The surface this binder covers is a face of beta strands on the DNA polymerase III delta subunit of Deinococcus. Nonpolar side chains lie among many acidic ones, interrupted by arginines, and a loop carrying phenylalanine and proline borders the sheet. A 63-residue minibinder lays its second and third helices across this face. All structures and binding outcomes described here are computational predictions, and none comes from an experiment.

Target sequence: MLPLMLSGLLLAAPVSVSRTPVLLEGARSAATVPAEGGGVIVPIDSELDVLLSGDRGQVTRVVLAFDTQSPSYPYALPDLGSRLGRLARKYATRCFGLPAGDRKVLGERIWQALRNPDTDFPEFWSYGPLTVEVAAMVEGGYSRTLGDSGVVDVPPEVSVRVILERPAAPGWVPGCRWP

Starting binder: MSSSEEASREFGILYQELKEALERGDREAERELTKELFRVIKQMPPEERRARFRQLLDFIERR

Folding the sequences together gives this model.
Amino acid sequence: MLPLMLSGLLLAAPVSVSRTPVLLEGARSAATVPAEGGGVIVPIDSELDVLLSGDRGQVTRVVLAFDTQSPSYPYALPDLGSRLGRLARKYATRCFGLPAGDRKVLGERIWQALRNPDTDFPEFWSYGPLTVEVAAMVEGGYSRTLGDSGVVDVPPEVSVRVILERPAAPGWVPGCRWP
Amino acid sequence: MSSSEEASREFGILYQELKEALERGDREAERELTKELFRVIKQMPPEERRARFRQLLDFIERR
Repeated sequence: MLPLMLSGLLLAAPVSVSRTPVLLEGARSAATVPAEGGGVIVPIDSELDVLLSGDRGQVTRVVLAFDTQSPSYPYALPDLGSRLGRLARKYATRCFGLPAGDRKVLGERIWQALRNPDTDFPEFWSYGPLTVEVAAMVEGGYSRTLGDSGVVDVPPEVSVRVILERPAAPGWVPGCRWP
Repeated sequence: MSSSEEASREFGILYQELKEALERGDREAERELTKELFRVIKQMPPEERRARFRQLLDFIERR
């Protein structure tokens, strides 16, 4: 009975992540991989994926998934933290309506959690209806001595997950979709 | 029982509880159990620790 009210909802139509370059962080292609559970995986680079899920293509959950065994990633990964903080801020803003006052705080909080060797992961935060989880595993990244002069590097093994979720609710339409 | 064997047994119990919390939609229990699972994993020997972190990360991604 309110077709013009539905037209008003169309003014807030979700953006397609695959056609929003700032959300793709310069990904080499728009290719996606289906995920279990009906979502999609967007490969950003060899170490970083974005996992999108929700209902009927409306994105209610975003996972930033970083995995590396590169010896270039020691403990306390501040460059990774600022990269993931920036990307999380973009998704939280574009997809979940993160208020302007919280945008810098979210990015800084992710950076601080990942640079602090004492962080008791996982960390859970809320920004109104938006929930954020940060989980990390950091192993290796040290040298061992073998015999008189032998040295073996045990490379780092780093896995990080930043999970942004805003559950469906009456009167809220997610800001992003896939496709 | 060694502390390693105790951690492995505790993981199994907590992981089953986590799956049950997901099924009933108890978000607070999910968060608390996930945190406890990470703590328990840290007590495992390195090879088991890697496998259990991967298992838990895969669960977190799918939920």

At the outset, the binder's second helix rests around target Phe121, Pro122 and Phe124. Its third helix runs across the strands, setting nonpolar side chains against target Met137 and Ile163 and pairing arginines with target acids. Each mutant is made from the running best, initially the starting binder, and every swap is in the binder.

The first mutant, R54E, reverses a charge in the third helix. Binder Arg54 forms a salt bridge with target Asp67 and a hydrogen bond with Ser159, while lying near the target's positive Arg161. The modelled interaction gets much weaker. The glutamate makes neither bond and sits close to target Glu157, so the swap probably replaces attraction with repulsion.

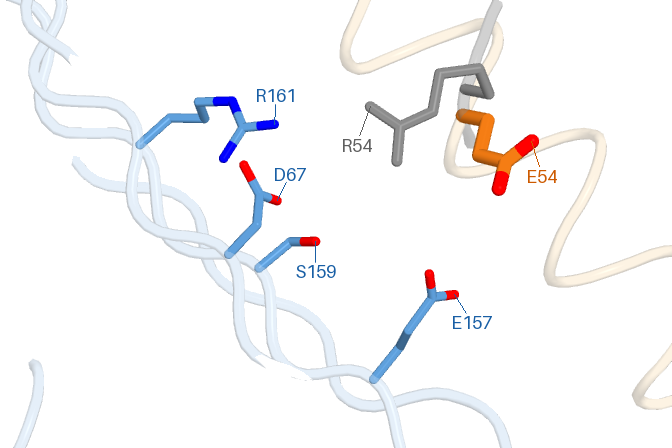
R54E, with the old side chain in gray, the new one in orange, and target Asp67, Glu157, Ser159 and Arg161 in blue. Only one of the repeated predictions is pictured each time, with dashes for its possible hydrogen bonds; the text follows the consensus of the predictions, so the two can differ.

R49A trims a third-helix arginine that lies against target Glu139 and pairs with its charge. This weakens the modelled interaction. Alanine finds no lasting partner, suggesting that the arginine's reach and charge both help here.

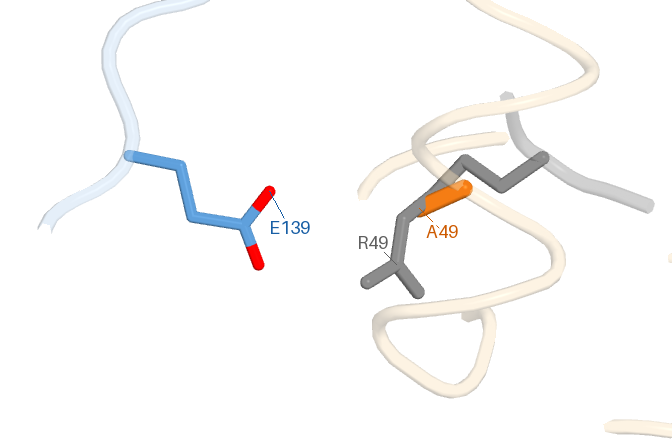
R49A beside target Glu139.

The next mutant combines R49M, R54L and E61D. The two arginines pair with target Glu139 and Asp67, respectively, while binder Glu61 touches target Leu51 and forms a salt bridge with Arg161. A much weaker modelled interaction results. Binder Met49 rests on target Met137, Leu54 has no stable contact, and Asp61 keeps the glutamate's partners. The lost arginine salt bridges are a likely cause, although contacts with the target loop also thin out and no swap can be singled out.

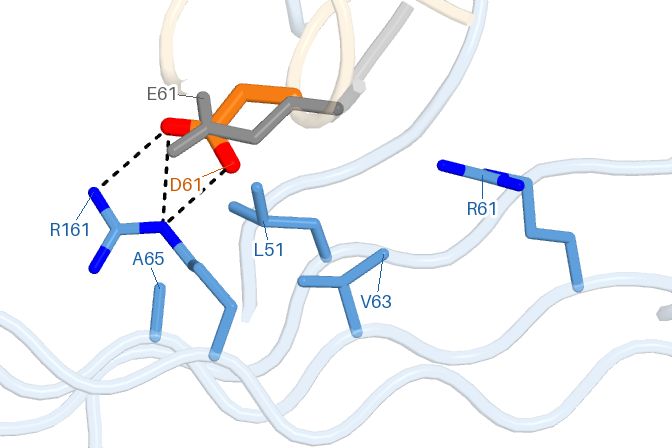
E61D among target Leu51, Arg61, Val63 and Arg161.

K35W, F38R and R54N alter both contacting helices. Binder Lys35 hydrogen-bonds to the backbone of target Asp120 and Pro122, binder Phe38 nestles against target Phe121, Pro122 and Ala135, and Arg54 holds target Asp67 and Ser159. The modelled interaction becomes far weaker. The binder can no longer be placed reliably, so its new contacts are unknown. Putting a charge on the nonpolar patch may be part of the cost.

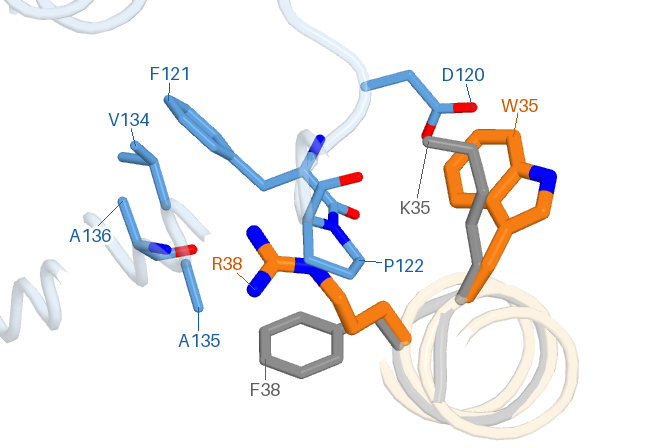
F38R and K35W, overlaid on the earlier design's pose, near target Asp120, Phe121, Pro122 and Ala135.

T34Y, K35H and F38W put new rings at three second-helix positions that all touch target Pro122. Together they greatly weaken the modelled interaction. Yet binder Tyr34 adds contact with target Phe124 and a hydrogen bond to Glu133, and Trp38 extends to target Ala136. His35 stays on the proline without the lysine's backbone bonds. The contacts do not readily explain so large a loss, though the bulkier rings may fit awkwardly.

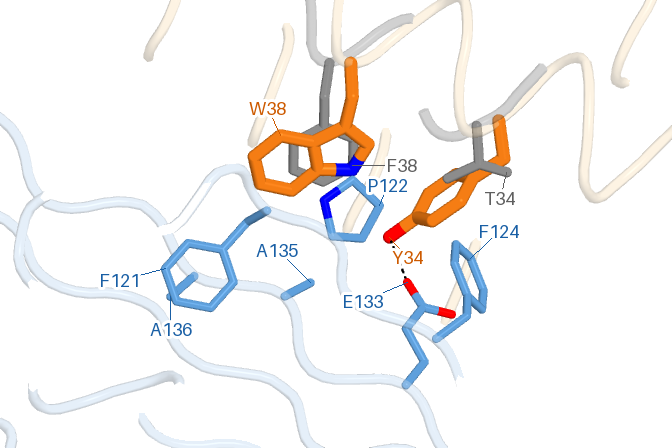
F38W and T34Y against target Phe121, Pro122, Phe124, Glu133 and Ala136.

R50K, R62Y and R63K come next. Binder Arg50 pairs with target Glu157, Arg62 grazes target Glu36, and the terminal Arg63 has a salt bridge to target Glu133 and a backbone hydrogen bond with target Arg61. The modelled interaction gets weaker. Lys50 preserves its salt bridge and Tyr62 settles against target Glu36 and Leu51, but Lys63 loses both bonds while remaining beside the target's positive Arg61. That loss may outweigh the added packing.

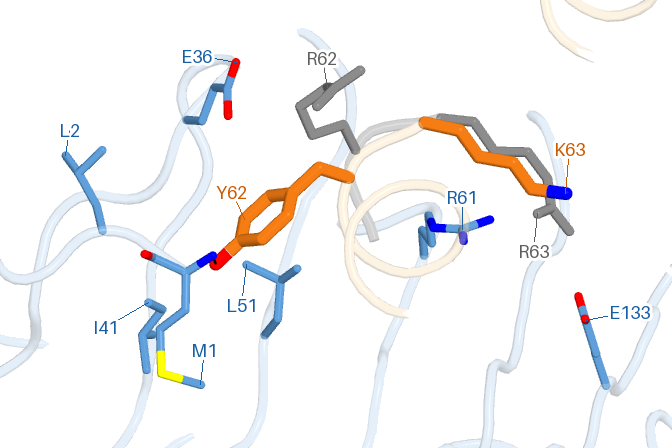
R63K and R62Y with target Glu36, Leu51, Arg61 and Glu133.

Another mutant joins R49Q, I60V and R63H. The arginines pair with target Glu139 and Glu133, and binder Ile60, late in the third helix, leans on target Ile163. Here the modelled interaction weakens sharply. Val60 keeps the isoleucine's contacts and also touches target Glu133, whereas Gln49 and His63 only brush the surface. Removing both salt bridges is the more plausible cause.

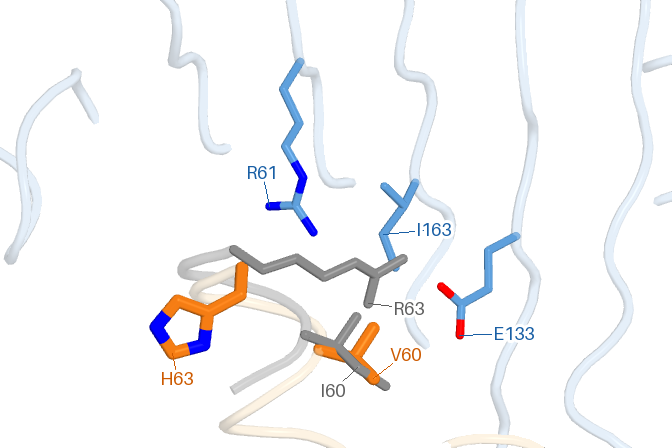
I60V and R63H near target Arg61, Glu133 and Ile163.

R31V, R50H and F53R replace residues that rest on target Phe124, Glu157 and Met137, respectively. The modelled interaction is far weaker, and no dependable arrangement of the two proteins emerges. Giving up a charge pair while offering arginine to a nonpolar methionine could account for this, but the effects cannot be separated.

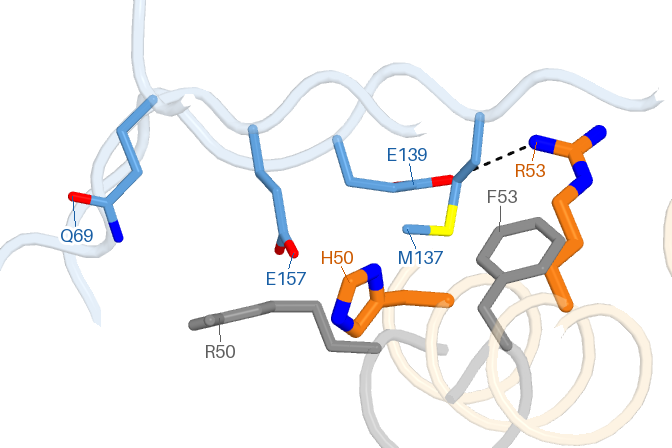
R50H and F53R with target Met137, Glu139 and Glu157.

K35E changes only the second-helix lysine that bonds to the backbone of target Asp120 and Pro122. It leaves the modelled interaction much weaker. Glu35 lies against target Pro122 and Phe124, but its carboxylate cannot donate hydrogen bonds to backbone carbonyls. A negative charge is probably also unwelcome beside a loop that already carries an aspartate.

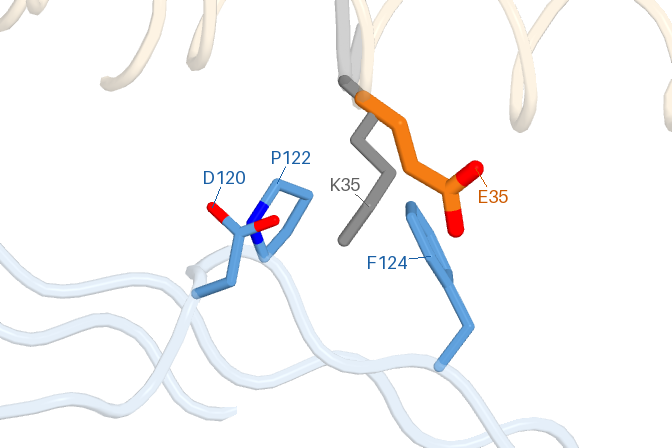
K35E beside target Asp120, Pro122 and Phe124.

R31K, K35A and F38P all fall in the second helix, where Arg31 touches target Phe124, Lys35 bonds to the target loop, and Phe38 covers the nonpolar patch. The modelled interaction loses a great deal of strength. Lys31 retains its contact, but Ala35 hardly reaches the loop and Pro38 keeps only target Phe121. Besides covering less surface, proline lacks a backbone NH and may disturb the helix.

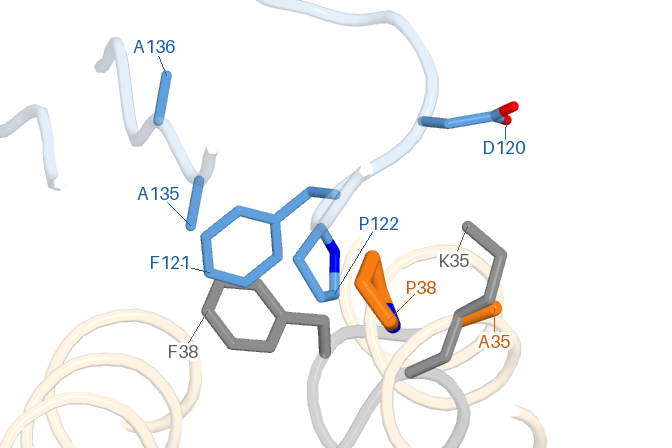
F38P and K35A facing target Asp120, Phe121, Pro122 and Ala135.

R54N, on its own, puts a short neutral side chain in place of the arginine that engages target Asp67 and Ser159. The modelled interaction gets weaker. Asn54 makes no persistent contact, although binder Arg50 picks up hydrogen bonds to target Ser159 and the backbone of Glu157. The penalty is smaller than with glutamate, consistent with a site that prefers positive to neutral and neutral to negative.

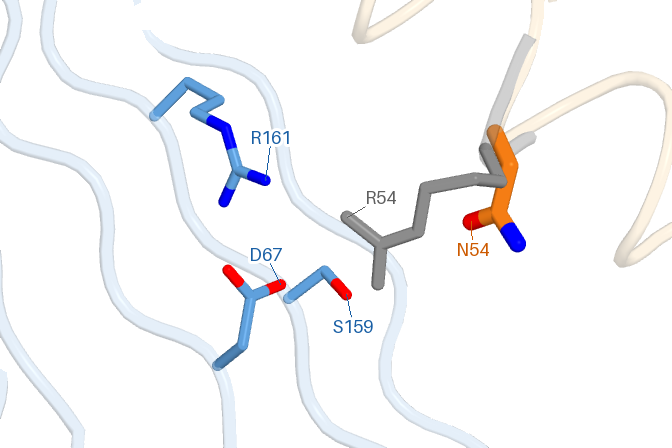
R54N with target Asp67, Ser159 and Arg161.

R63V replaces the terminal arginine, which bonds with target Glu133 and Arg61. The result is a weaker modelled interaction. Valine merely skims target Ser53 and Arg61, and the distant binder Lys35 loses its backbone bonds. A long cationic side chain seems useful at this end, presumably because it can reach an acid.

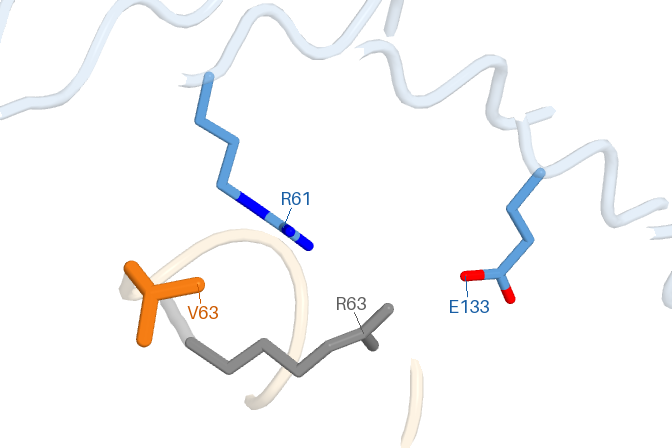
R63V near target Arg61 and Glu133.

K35Y, R50A and R54K change the lysine on the target loop and the arginines paired with target Glu157 and Asp67. With these swaps the modelled interaction gets far weaker. The binder's placement is too uncertain to read contacts from. Losing two positive charges against an acidic face may be responsible, and the effect of Lys54 itself remains unresolved.

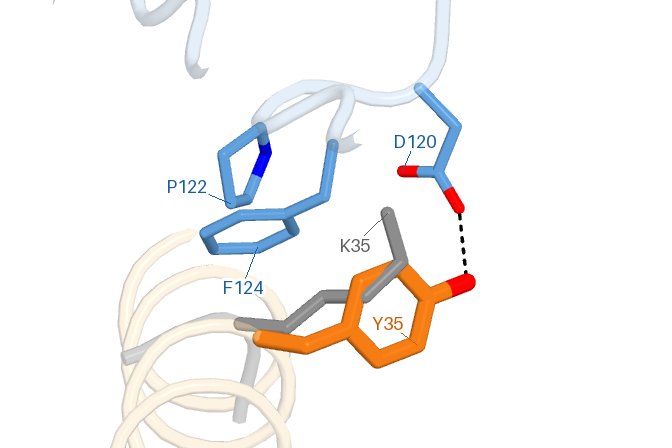
K35Y with target Asp120, Pro122 and Phe124.

E61A shortens the third-helix glutamate that touches target Leu51 and forms a salt bridge with Arg161. The modelled interaction gets stronger, and this mutant becomes the running best. Binder Ala61 gives up those contacts and makes a backbone hydrogen bond with target Arg61. Along the helix, binder Pro46, Phe53 and Leu57 gain contacts with target Tyr142, Glu139 and Ala135, respectively. The smaller side chain may let the helix settle more closely, and shedding a negative charge may suit the acidic face. Binder Lys35 loses its backbone bonds here too, so they appear dispensable, which points to charge as the likelier problem in K35E.

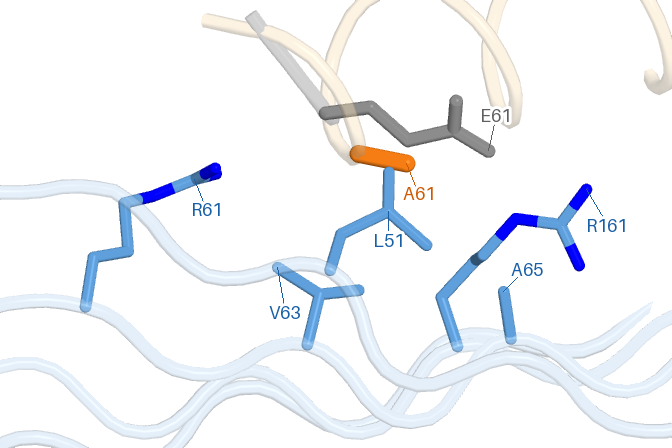
E61A among target Leu51, Arg61, Val63 and Arg161.

With Ala61 carried forward, F38A removes the ring that sits on target Phe121, Pro122 and Ala135. The modelled interaction is much weaker than that of the running best. Alanine scarcely reaches the loop, and a new contact between binder Thr34 and target Phe124 does not compensate. This single swap is the clearest sign that covering the nonpolar patch matters.

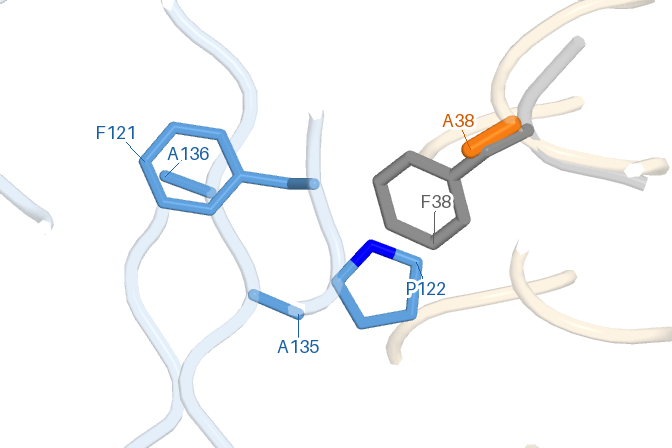
F38A facing target Phe121, Pro122, Ala135 and Ala136.

R31E, R54K and I60R are also made on the Ala61 design. There, binder Arg31 rests on target Phe124, Arg54 now pairs with target Glu157, and Ile60 touches target Ile163 and has a backbone bond with target Arg61. The modelled interaction strengthens, and all three swaps are kept. Glu31 stays on the phenylalanine. Lys54 bridges target Asp67 and Glu157, hydrogen-bonds to Ser159 and touches Met137. Arg60 keeps the backbone bond and trades nonpolar packing for a salt bridge with target Glu133. Better charge pairing is a reasonable explanation, though no single swap can take the credit.

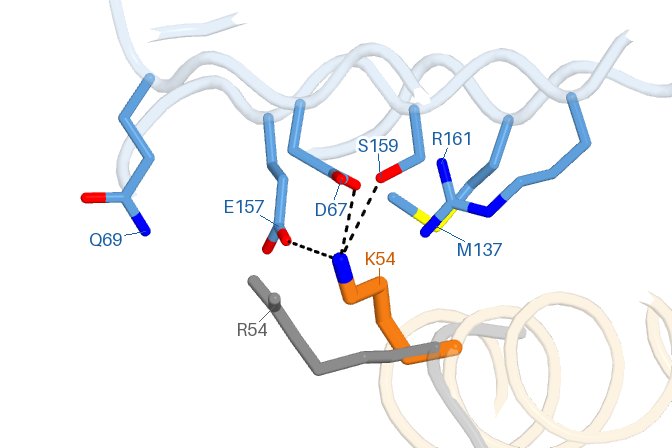
R54K with target Asp67, Met137, Glu157, Ser159 and Arg161.

The best design overall carries R31E, R54K, I60R and E61A. Its interface is predicted with confidence, and its modelled interaction is much stronger than that of the starting binder.

Final binder: MSSSEEASREFGILYQELKEALERGDREAEEELTKELFRVIKQMPPEERRARFKQLLDFRARR

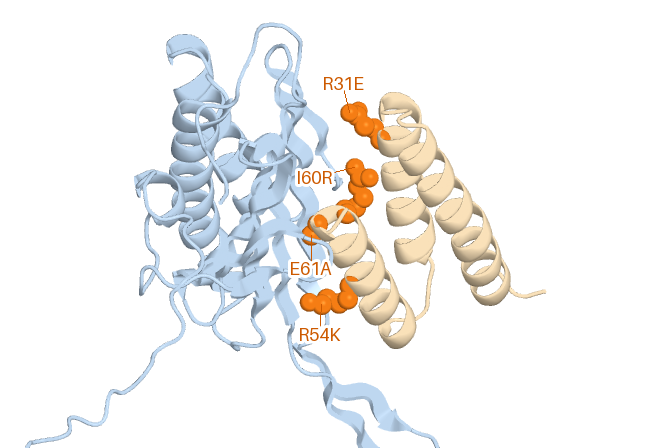
The whole final complex, with the target in pale blue, the binder in pale orange, and side chains that differ from the start as orange spheres.

Against this target, the predictions favor nonpolar anchors surrounded by long positive side chains. The best-supported anchor is binder Phe38, on target Phe121, Pro122 and Ala135, with Thr34 and Lys35 alongside on the same loop. Binder Phe53 covers target Met137, though its contribution is never tested alone.

Around these anchors, the favored binder offers arginine at 49 for target Glu139, arginine at 50 for target Glu157, and lysine or arginine at 54 for target Asp67 and Glu157. Arginines at binder positions 60 and 63 can pair with target Glu133 and Glu165. Position 61 is predicted to do better with a small neutral alanine than with glutamate, even at the price of a salt bridge, while position 31 accepts an acid in the final combination.

The predictions argue against acids at binder positions 35 and 54, short neutral replacements at 49, 54 and 63, and removing the ring at 38. They also disfavor introducing new rings at 34, 35 and 38 together, even though that adds contacts.